# A nanobody against the charged helices of a sulfatase

A protein surface crowded with charge is an awkward thing to bind. Each buried acid or base gives up water and needs a partner in return, and a side chain that suits one neighbor may repel the next. This site on a Methanosarcinaceae sulfatase, mostly helical with a short stretch of loop, posed that problem to a nanobody. All structures and binding outcomes here were computer predictions, not measurements.

Target sequence: MKVLECSTIDIAPTISRLLKIPMVPPSGRPIPEVENYASERICKRAVIIVVDSLGYSLYRYLSPVMKNLHEFAEKGLLFKCRSPANITSPAIASIFTGYLPEEHHIYSTADIYIETAKNSDNPKLRSIMEWAYRAGMNVAAVIETEGAESFRGRIKDFYGVPNSEDILDYDSRITEYALQSLREKPDILAVHLRTLDRYSHRAETWKEMKKAAKDIDENLEAIFRNAEKGTIFFICGDHAVHGGKKWLKNATHEEIKNHEDNYVALIVGCC

Starting nanobody: QVQLQESGGGLVQPGGSLRLSCAASGTISNILRLGWYRQAPGKERELVASISKGGVTFYAESVEGRFTISRDNVKNTLYLQMNSLKPEDTAMYYCRDRNRNSWGQGTQVTVSS

Structure prediction before any mutation:
Amino acid sequence: MKVLECSTIDIAPTISRLLKIPMVPPSGRPIPEVENYASERICKRAVIIVVDSLGYSLYRYLSPVMKNLHEFAEKGLLFKCRSPANITSPAIASIFTGYLPEEHHIYSTADIYIETAKNSDNPKLRSIMEWAYRAGMNVAAVIETEGAESFRGRIKDFYGVPNSEDILDYDSRITEYALQSLREKPDILAVHLRTLDRYSHRAETWKEMKKAAKDIDENLEAIFRNAEKGTIFFICGDHAVHGGKKWLKNATHEEIKNHEDNYVALIVGCC
Amino acid sequence: QVQLQESGGGLVQPGGSLRLSCAASGTISNILRLGWYRQAPGKERELVASISKGGVTFYAESVEGRFTISRDNVKNTLYLQMNSLKPEDTAMYYCRDRNRNSWGQGTQVTVSS
Repeated sequence: MKVLECSTIDIAPTISRLLKIPMVPPSGRPIPEVENYASERICKRAVIIVVDSLGYSLYRYLSPVMKNLHEFAEKGLLFKCRSPANITSPAIASIFTGYLPEEHHIYSTADIYIETAKNSDNPKLRSIMEWAYRAGMNVAAVIETEGAESFRGRIKDFYGVPNSEDILDYDSRITEYALQSLREKPDILAVHLRTLDRYSHRAETWKEMKKAAKDIDENLEAIFRNAEKGTIFFICGDHAVHGGKKWLKNATHEEIKNHEDNYVALIVGCC
Repeated sequence: QVQLQESGGGLVQPGGSLRLSCAASGTISNILRLGWYRQAPGKERELVASISKGGVTFYAESVEGRFTISRDNVKNTLYLQMNSLKPEDTAMYYCRDRNRNSWGQGTQVTVSS
């Protein structure tokens, strides 16, 4: 079967096209396969879920224990998606703006504040969330506290969750805020889940990585179950997992190369 | 609104065991994550263990290997099995539904010879 491919910079312009958000076209391009998928359905709302460190090859190995996400992907689309950055801040900025790191210049959380203070009207710094908000749409974001504060003055509904020694509790709190936000029927909801990334830094065994994957899958199921009909999901890794290939048991040469080239999973589905 | 009631505390010698229970007044099957916390005299409340709806557990380093958290969604009860108890485990123990901002009344565990 032919592998579907895209770039993470294609996500924001795809959502803009689907929801008719008047975004200035960025460097990314709408994904034709997603447009075709959506053309057969009523898609009025979007949920973007960043699963931190969800590499494409890693997802393929984890999918047997991520039963809810796997089923969702089987009914929808799965992409091998190139990420232009190997760390969280620039990778997420590219997902939400549709620009490359050399274009938006966000390489750390500090750069978000610096570049915003210089020129808050620079369209290369404006996420799809802000474009939608400026167009009068309801938007909500649920992420880590420092990242959430970067939305101050740019969107109305943003919720910061403090870091926690118990990363499973952290993602549970993110999920609870996401469920609360869904009750208000936002046009776009953005969510950032981090258990997989944090376990990849601490885990000594594949069993521990499977534990992280199961936890993410439980949180995803809760969000899927509580979203309204006509919601299109974009579930995407921001960068490939750190820690080399120890998490890719029995991987082929091509699978290892996909990991080293920073390919992430993108799963698209409508509920 | 779910009410939480801790029980099972008591006085025990070092090396002993206790099983704490947290009975909920309502359904816990949809609660994403439940946890046990403890507060020793003069210290801040700390997380001991937590468990997700589907059984994914977390343990503080100080108790890993000695304590086991479990939940029974039919009986609406959260448990903490505490083995190989040490004097430093002496504290008031609380169960918590973080997602509903609910606290129990606590149950005292005292480990001394």

Numbering runs sequentially along each chain, without an antibody scheme. In the starting model, the binder's CDR1 placed Leu32 against target Thr175 and paired Arg33 with target Asp215. CDR2 lay along target Lys211, Lys214, Asp215 and Glu218, while CDR3 reached Asp169, Arg173 and Glu176. Every substitution was made in the binder, and each mutant was compared with the current lead, initially this starting design.

## Aspartate in place of Gly54

Aspartate in place of Gly54 was predicted to diminish binding. The glycine backbone had hydrogen-bonded to target Glu218, and the mutant had no reliable pose. Repulsion between the acids was plausible, as was strain in a turn suited to glycine.

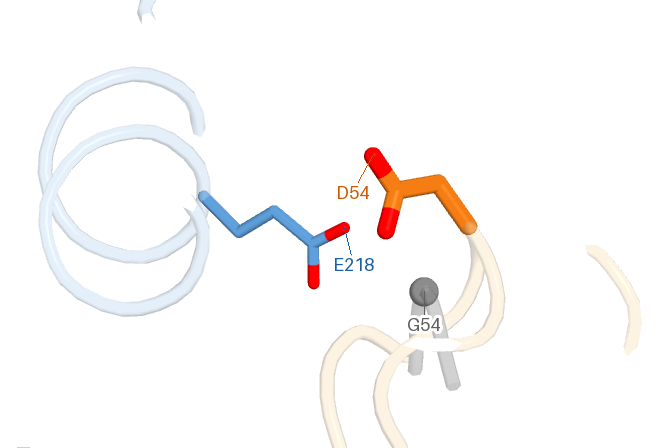
Aspartate in place of Gly54 near target Glu218, with the old residue gray, the new one orange and target residues blue. In every panel, a dashed line is a polar contact in that particular model; the text counts only contacts that most of the models share.

## Tyrosines in place of Arg33 and Phe58

With tyrosines in place of Arg33 and Phe58, computed binding went down. Arg33 had formed a salt bridge with target Asp215 and touched Leu168, Asp169 and Ser172, while Phe58 had rested against target Asp166. No convincing complex emerged. Losing the salt bridge may have mattered, but the substitutions were not separated.

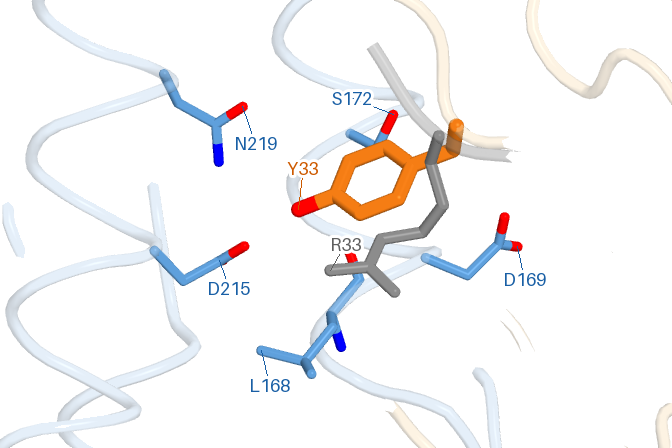
Tyrosine in place of Arg33, laid onto the earlier pose near target Leu168, Asp169, Ser172 and Asp215.

## Asparagine in place of Gly54, arginine in place of Phe58

Asparagine in place of Gly54, with arginine in place of Phe58, was disfavored by the calculation. The model could not place this mutant with confidence. Even a neutral side chain might have disturbed the backbone bond to target Glu218, or the arginine, replacing a ring beside target Asp166, might have come too near target Lys211.

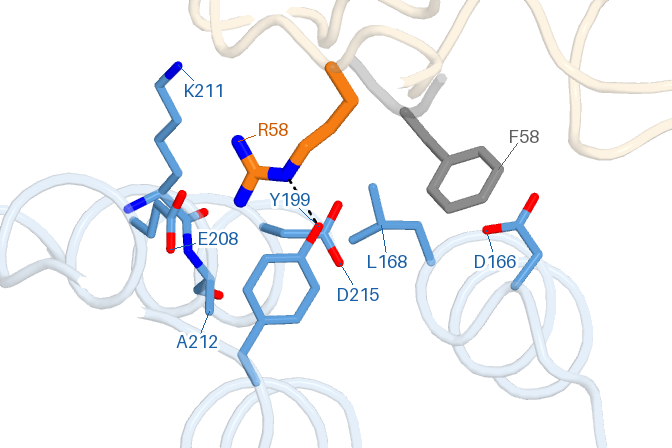
Arginine in place of Phe58, with target Asp166, Leu168, Tyr199 and Lys211.

## Tyrosines in place of Phe58 and Arg98

Tyrosines in place of Phe58 and Arg98 were predicted to boost binding greatly, and this mutant became the current lead. Arg98 had paired with target Asp169 but sat close to the like charge of Arg173. Tyr98 instead hydrogen-bonded to target Asp166 and lay against Leu168, Asp169 and Ser172. At position 58, contact shifted from target Asp166 to Leu168.

The neighbors rearranged too. Binder Tyr37 took over from Ser50 in bonding to target Asp166, and binder Arg33 lost touch with Asp169 and Ser172. Binder Arg96 inherited both the Asp169 salt bridge and the proximity to Arg173. The gain may therefore have come from adding aromatic packing while keeping Asp169 paired, though neither tyrosine could be credited alone.

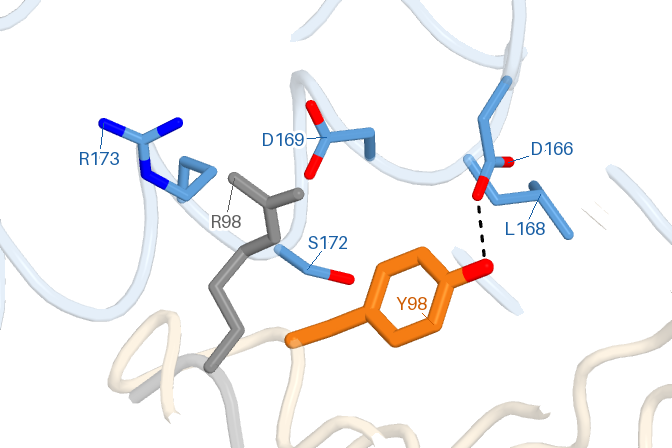
Tyrosine in place of Arg98, with target Asp166, Leu168, Asp169, Ser172 and Arg173.

## Leucine in place of Gly54, histidine in place of Tyr98

Leucine in place of Gly54, with histidine in place of Tyr98, sent computed binding sharply down. The pose became uncertain. Histidine probably lacked tyrosine's reach to target Asp166, and leucine could have distorted the backbone that bonded to target Glu218.

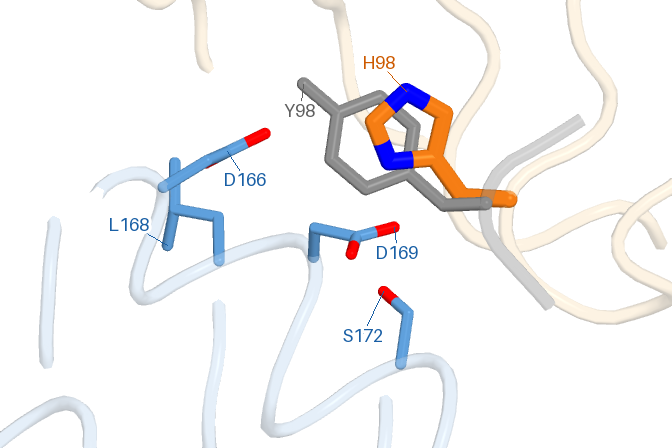
Histidine in place of Tyr98, with target Asp166, Leu168, Asp169 and Ser172.

## Proline in place of Tyr58

Proline in place of Tyr58 was expected to hurt. It still touched target Leu168, but binder Tyr98 no longer did, and binder Thr57 lost its backbone hydrogen bond to target Lys211. Proline restricts the main chain and may have pulled its neighbor out of alignment.

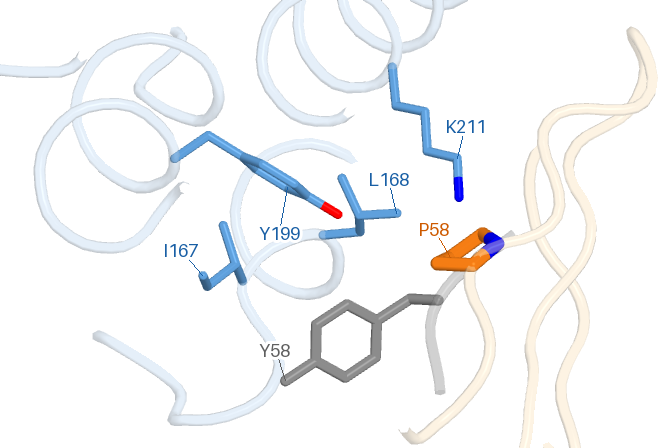
Proline in place of Tyr58, with target Ile167, Leu168, Tyr199 and Lys211.

## Serine in place of Gly54, tyrosine in place of Arg100

Serine in place of Gly54, with tyrosine in place of Arg100, was strongly disfavored by the calculation. No dependable pose was found. Arg100 had only grazed target Glu176, so suspicion fell on position 54, where even a small side chain might have upset the backbone bond to target Glu218. The tyrosine could not be cleared, however.

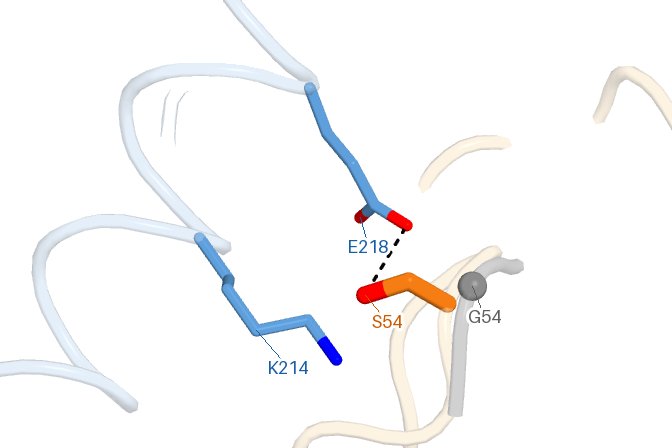
Serine in place of Gly54, with target Lys214 and Glu218.

## Glutamate in place of Tyr58

Glutamate in place of Tyr58 was predicted to boost binding, and this mutant, retaining Tyr98, became the current lead. The glutamate kept the contact with target Leu168, gained a hydrogen bond to Tyr199 and formed salt bridges with Arg202 and Lys211. Its aliphatic stem apparently supplied enough packing, while its carboxylate engaged a basic patch that the ring had left unused. The predicted gain came despite binder Tyr98 losing touch with Leu168 and binder Lys53 again approaching target Arg225.

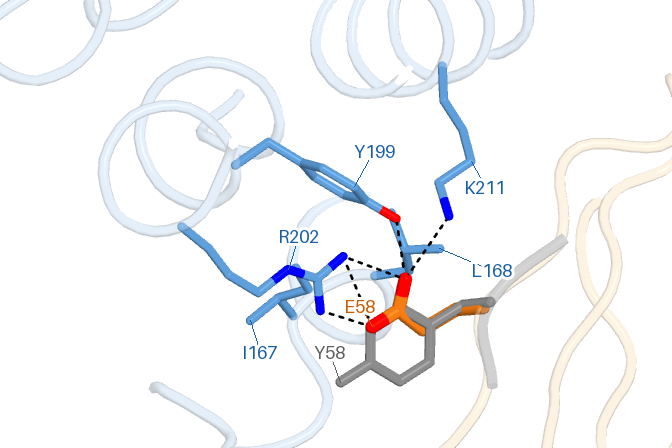
Glutamate in place of Tyr58, with target Leu168, Tyr199, Arg202 and Lys211.

## Tyrosine in place of Ser52, tryptophan in place of Asn99

Tyrosine in place of Ser52, with tryptophan in place of Asn99, was expected to hurt badly. Ser52 had hydrogen-bonded to target Glu218, while Asn99 had bonded to the backbone of target Ser172 and touched Glu176. The mutant found no settled pose, perhaps because large rings could not reproduce those short polar links.

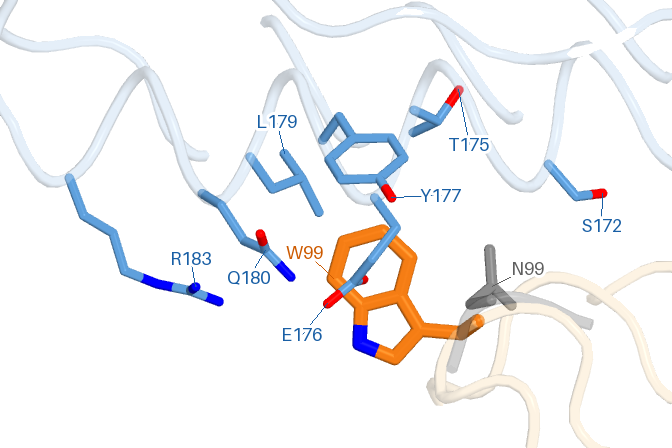
Tryptophan in place of Asn99, laid onto the earlier pose near target Ser172, Thr175 and Glu176.

## Alanine in place of Ser52, aspartate in place of Asn101

Computed binding fell steeply with alanine in place of Ser52 and aspartate in place of Asn101. Alanine removed the hydroxyl that had bonded to target Glu218. Asn101 had rested against target Arg173, where an acid looked reasonable, but without a trustworthy pose or a single mutant its effect remained unknown.

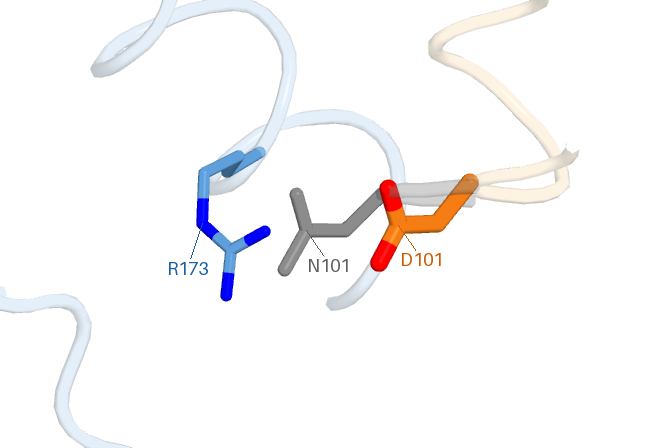
Aspartate in place of Asn101, beside target Arg173.

## Isoleucine in place of Val56, tyrosine in place of Asn99

Isoleucine in place of Val56, with tyrosine in place of Asn99, was predicted to diminish binding greatly. Valine had nestled among target Lys211, Lys214 and Asp215, and isoleucine traded Lys211 for Glu218. Tyr99 lay against target Ser172, Thr175 and Glu176 and hydrogen-bonded to Asn219, but gave up the bond to the Ser172 backbone. These exchanges did not readily explain so large a drop.

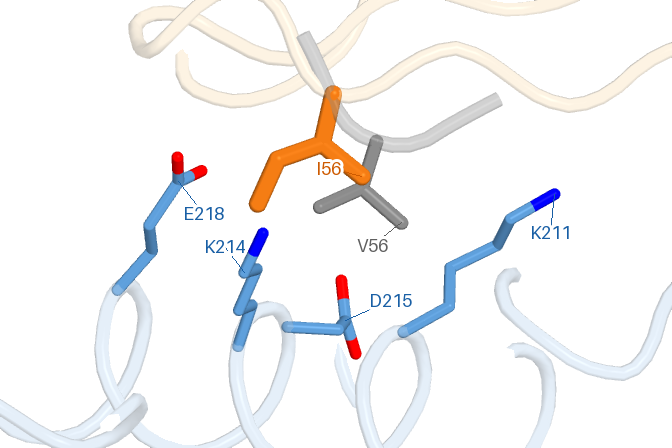
Isoleucine in place of Val56, with target Lys211, Lys214, Asp215 and Glu218.

## Lysine in place of Arg96, arginine in place of Tyr98

The calculation heavily disfavored lysine in place of Arg96 combined with arginine in place of Tyr98. No clear pose remained. Lysine kept the charge that had paired with target Asp169, though with different geometry. Restoring Arg98 removed the ring beside target Asp166 and may have crowded positive charge near Arg173.

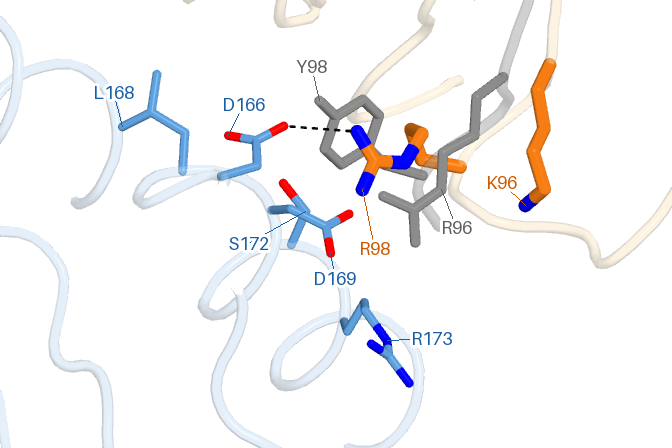
Arginine in place of Tyr98 and lysine in place of Arg96, with target Asp166, Asp169 and Arg173.

## Lysine in place of Ser52

Lysine in place of Ser52 drove computed binding far down. Although its charge complemented target Glu218, the mutant could not be placed reliably. Taken with the tyrosine and alanine mutants, this suggested that the position needed a short hydrogen-bond donor.

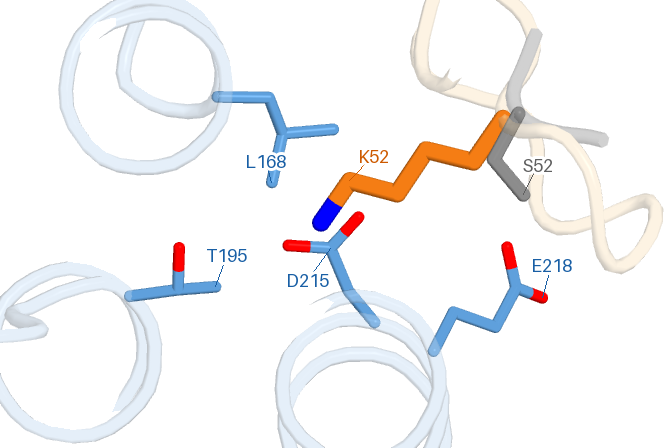
Lysine in place of Ser52, laid onto the earlier pose near target Leu168, Asp215 and Glu218.

## Arginine in place of Val56

Arginine in place of Val56 was expected to hurt severely. Valine's packing against target Lys211, Lys214 and Asp215 gave way to an uncertain pose. A long cation was probably a poor fit between the lysines, even with acids nearby.

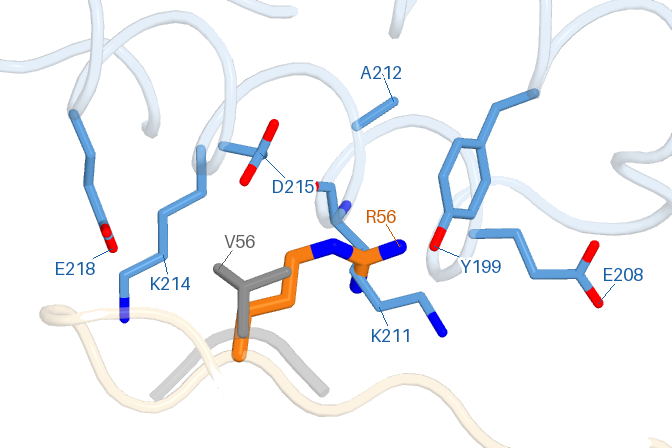
Arginine in place of Val56, laid onto the earlier pose near target Lys211, Lys214, Asp215 and Glu218.

## Glycine in place of Val56

Glycine in place of Val56 was predicted to diminish binding markedly. Again no credible pose emerged. Removing the side chain presumably left the hydrocarbon stems of target Lys211 and Lys214 uncovered and loosened CDR2, so avoiding bulk and charge was not enough.

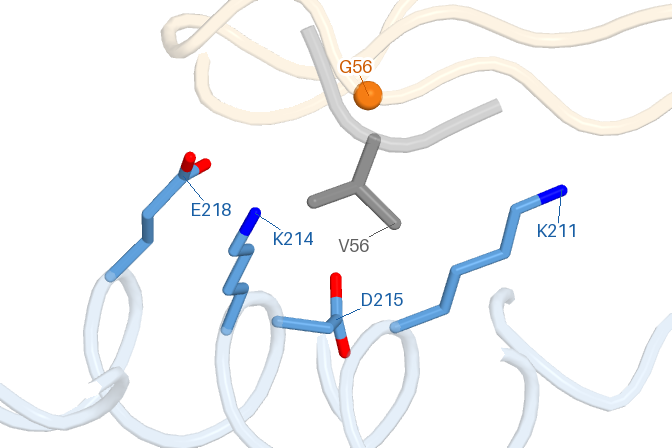
Glycine in place of Val56, with target Lys211, Lys214, Asp215 and Glu218.

## Tyrosine in place of Asn99, lysine in place of Arg100

With tyrosine in place of Asn99 and lysine in place of Arg100, computed binding went down a long way. Tyr99 touched target Glu176 but lacked the bond to the Ser172 backbone, and binder Leu32 lost contact with target Thr175. Lys100 merely brushed Glu176, where Arg100 had held no lasting contact. Both mutants carrying Tyr99 lost that backbone bond, suggesting its importance without isolating it.

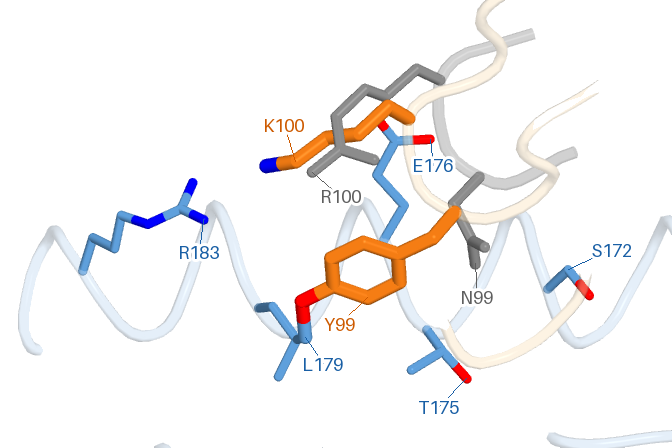
Tyrosine in place of Asn99 and lysine in place of Arg100, with target Ser172, Thr175 and Glu176.

## Alanine in place of Val56, glutamate in place of Tyr98

Alanine in place of Val56, with glutamate in place of Tyr98, was strongly disfavored by the calculation. The complex was left poorly defined. Alanine offered less surface to the target lysines, and glutamate put an acid where tyrosine had met target Asp166 and Asp169. Either could have been responsible.

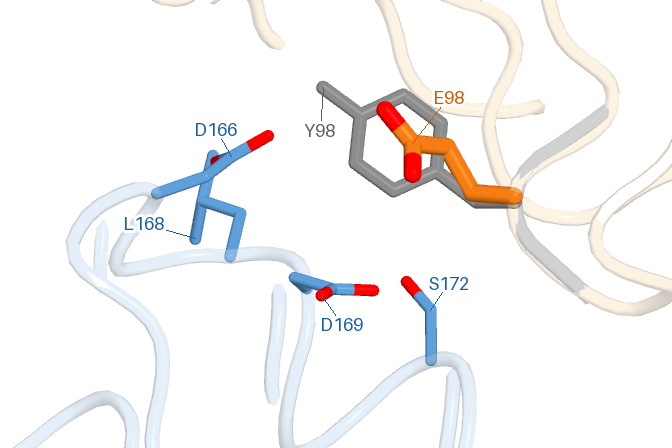
Glutamate in place of Tyr98, laid onto the earlier pose near target Asp166, Leu168, Asp169 and Ser172.

## What the predictions favored

The best design carried glutamate in place of Phe58 and tyrosine in place of Arg98. Its predicted binding was far better than that of the start, and its modelled interface was moderately confident.

Final nanobody: QVQLQESGGGLVQPGGSLRLSCAASGTISNILRLGWYRQAPGKERELVASISKGGVTEYAESVEGRFTISRDNVKNTLYLQMNSLKPEDTAMYYCRDYNRNSWGQGTQVTVSS

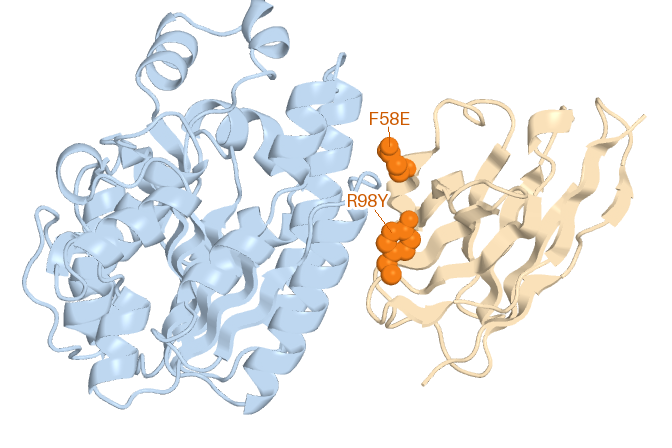
The final complex, with the target pale blue, the binder pale orange and the side chains that differ from the start as orange spheres.

The predictions favored an acid at binder position 58, facing target Tyr199, Arg202 and Lys211. They also favored tyrosine at 98, sharing target Asp166 with framework Tyr37, while binder Arg96 and Arg33 paired with target Asp169 and Asp215. Elsewhere they preferred compact binder residues: Ser52 and Gly54 bonding to target Glu218, valine at 56 against the target lysines, and Asn99 reaching the target Ser172 backbone. The cases for Arg33, Arg96, Tyr98 and Asn99 rested on paired substitutions and were less certain.

The calculations argued against adding a side chain at 54, lengthening or stripping those at 52 and 56, putting proline at 58, and placing a charge at 98 or a large ring at 99. On this surface, they favored charge where it could reach its partners without displacing the close packing and short hydrogen bonds around it.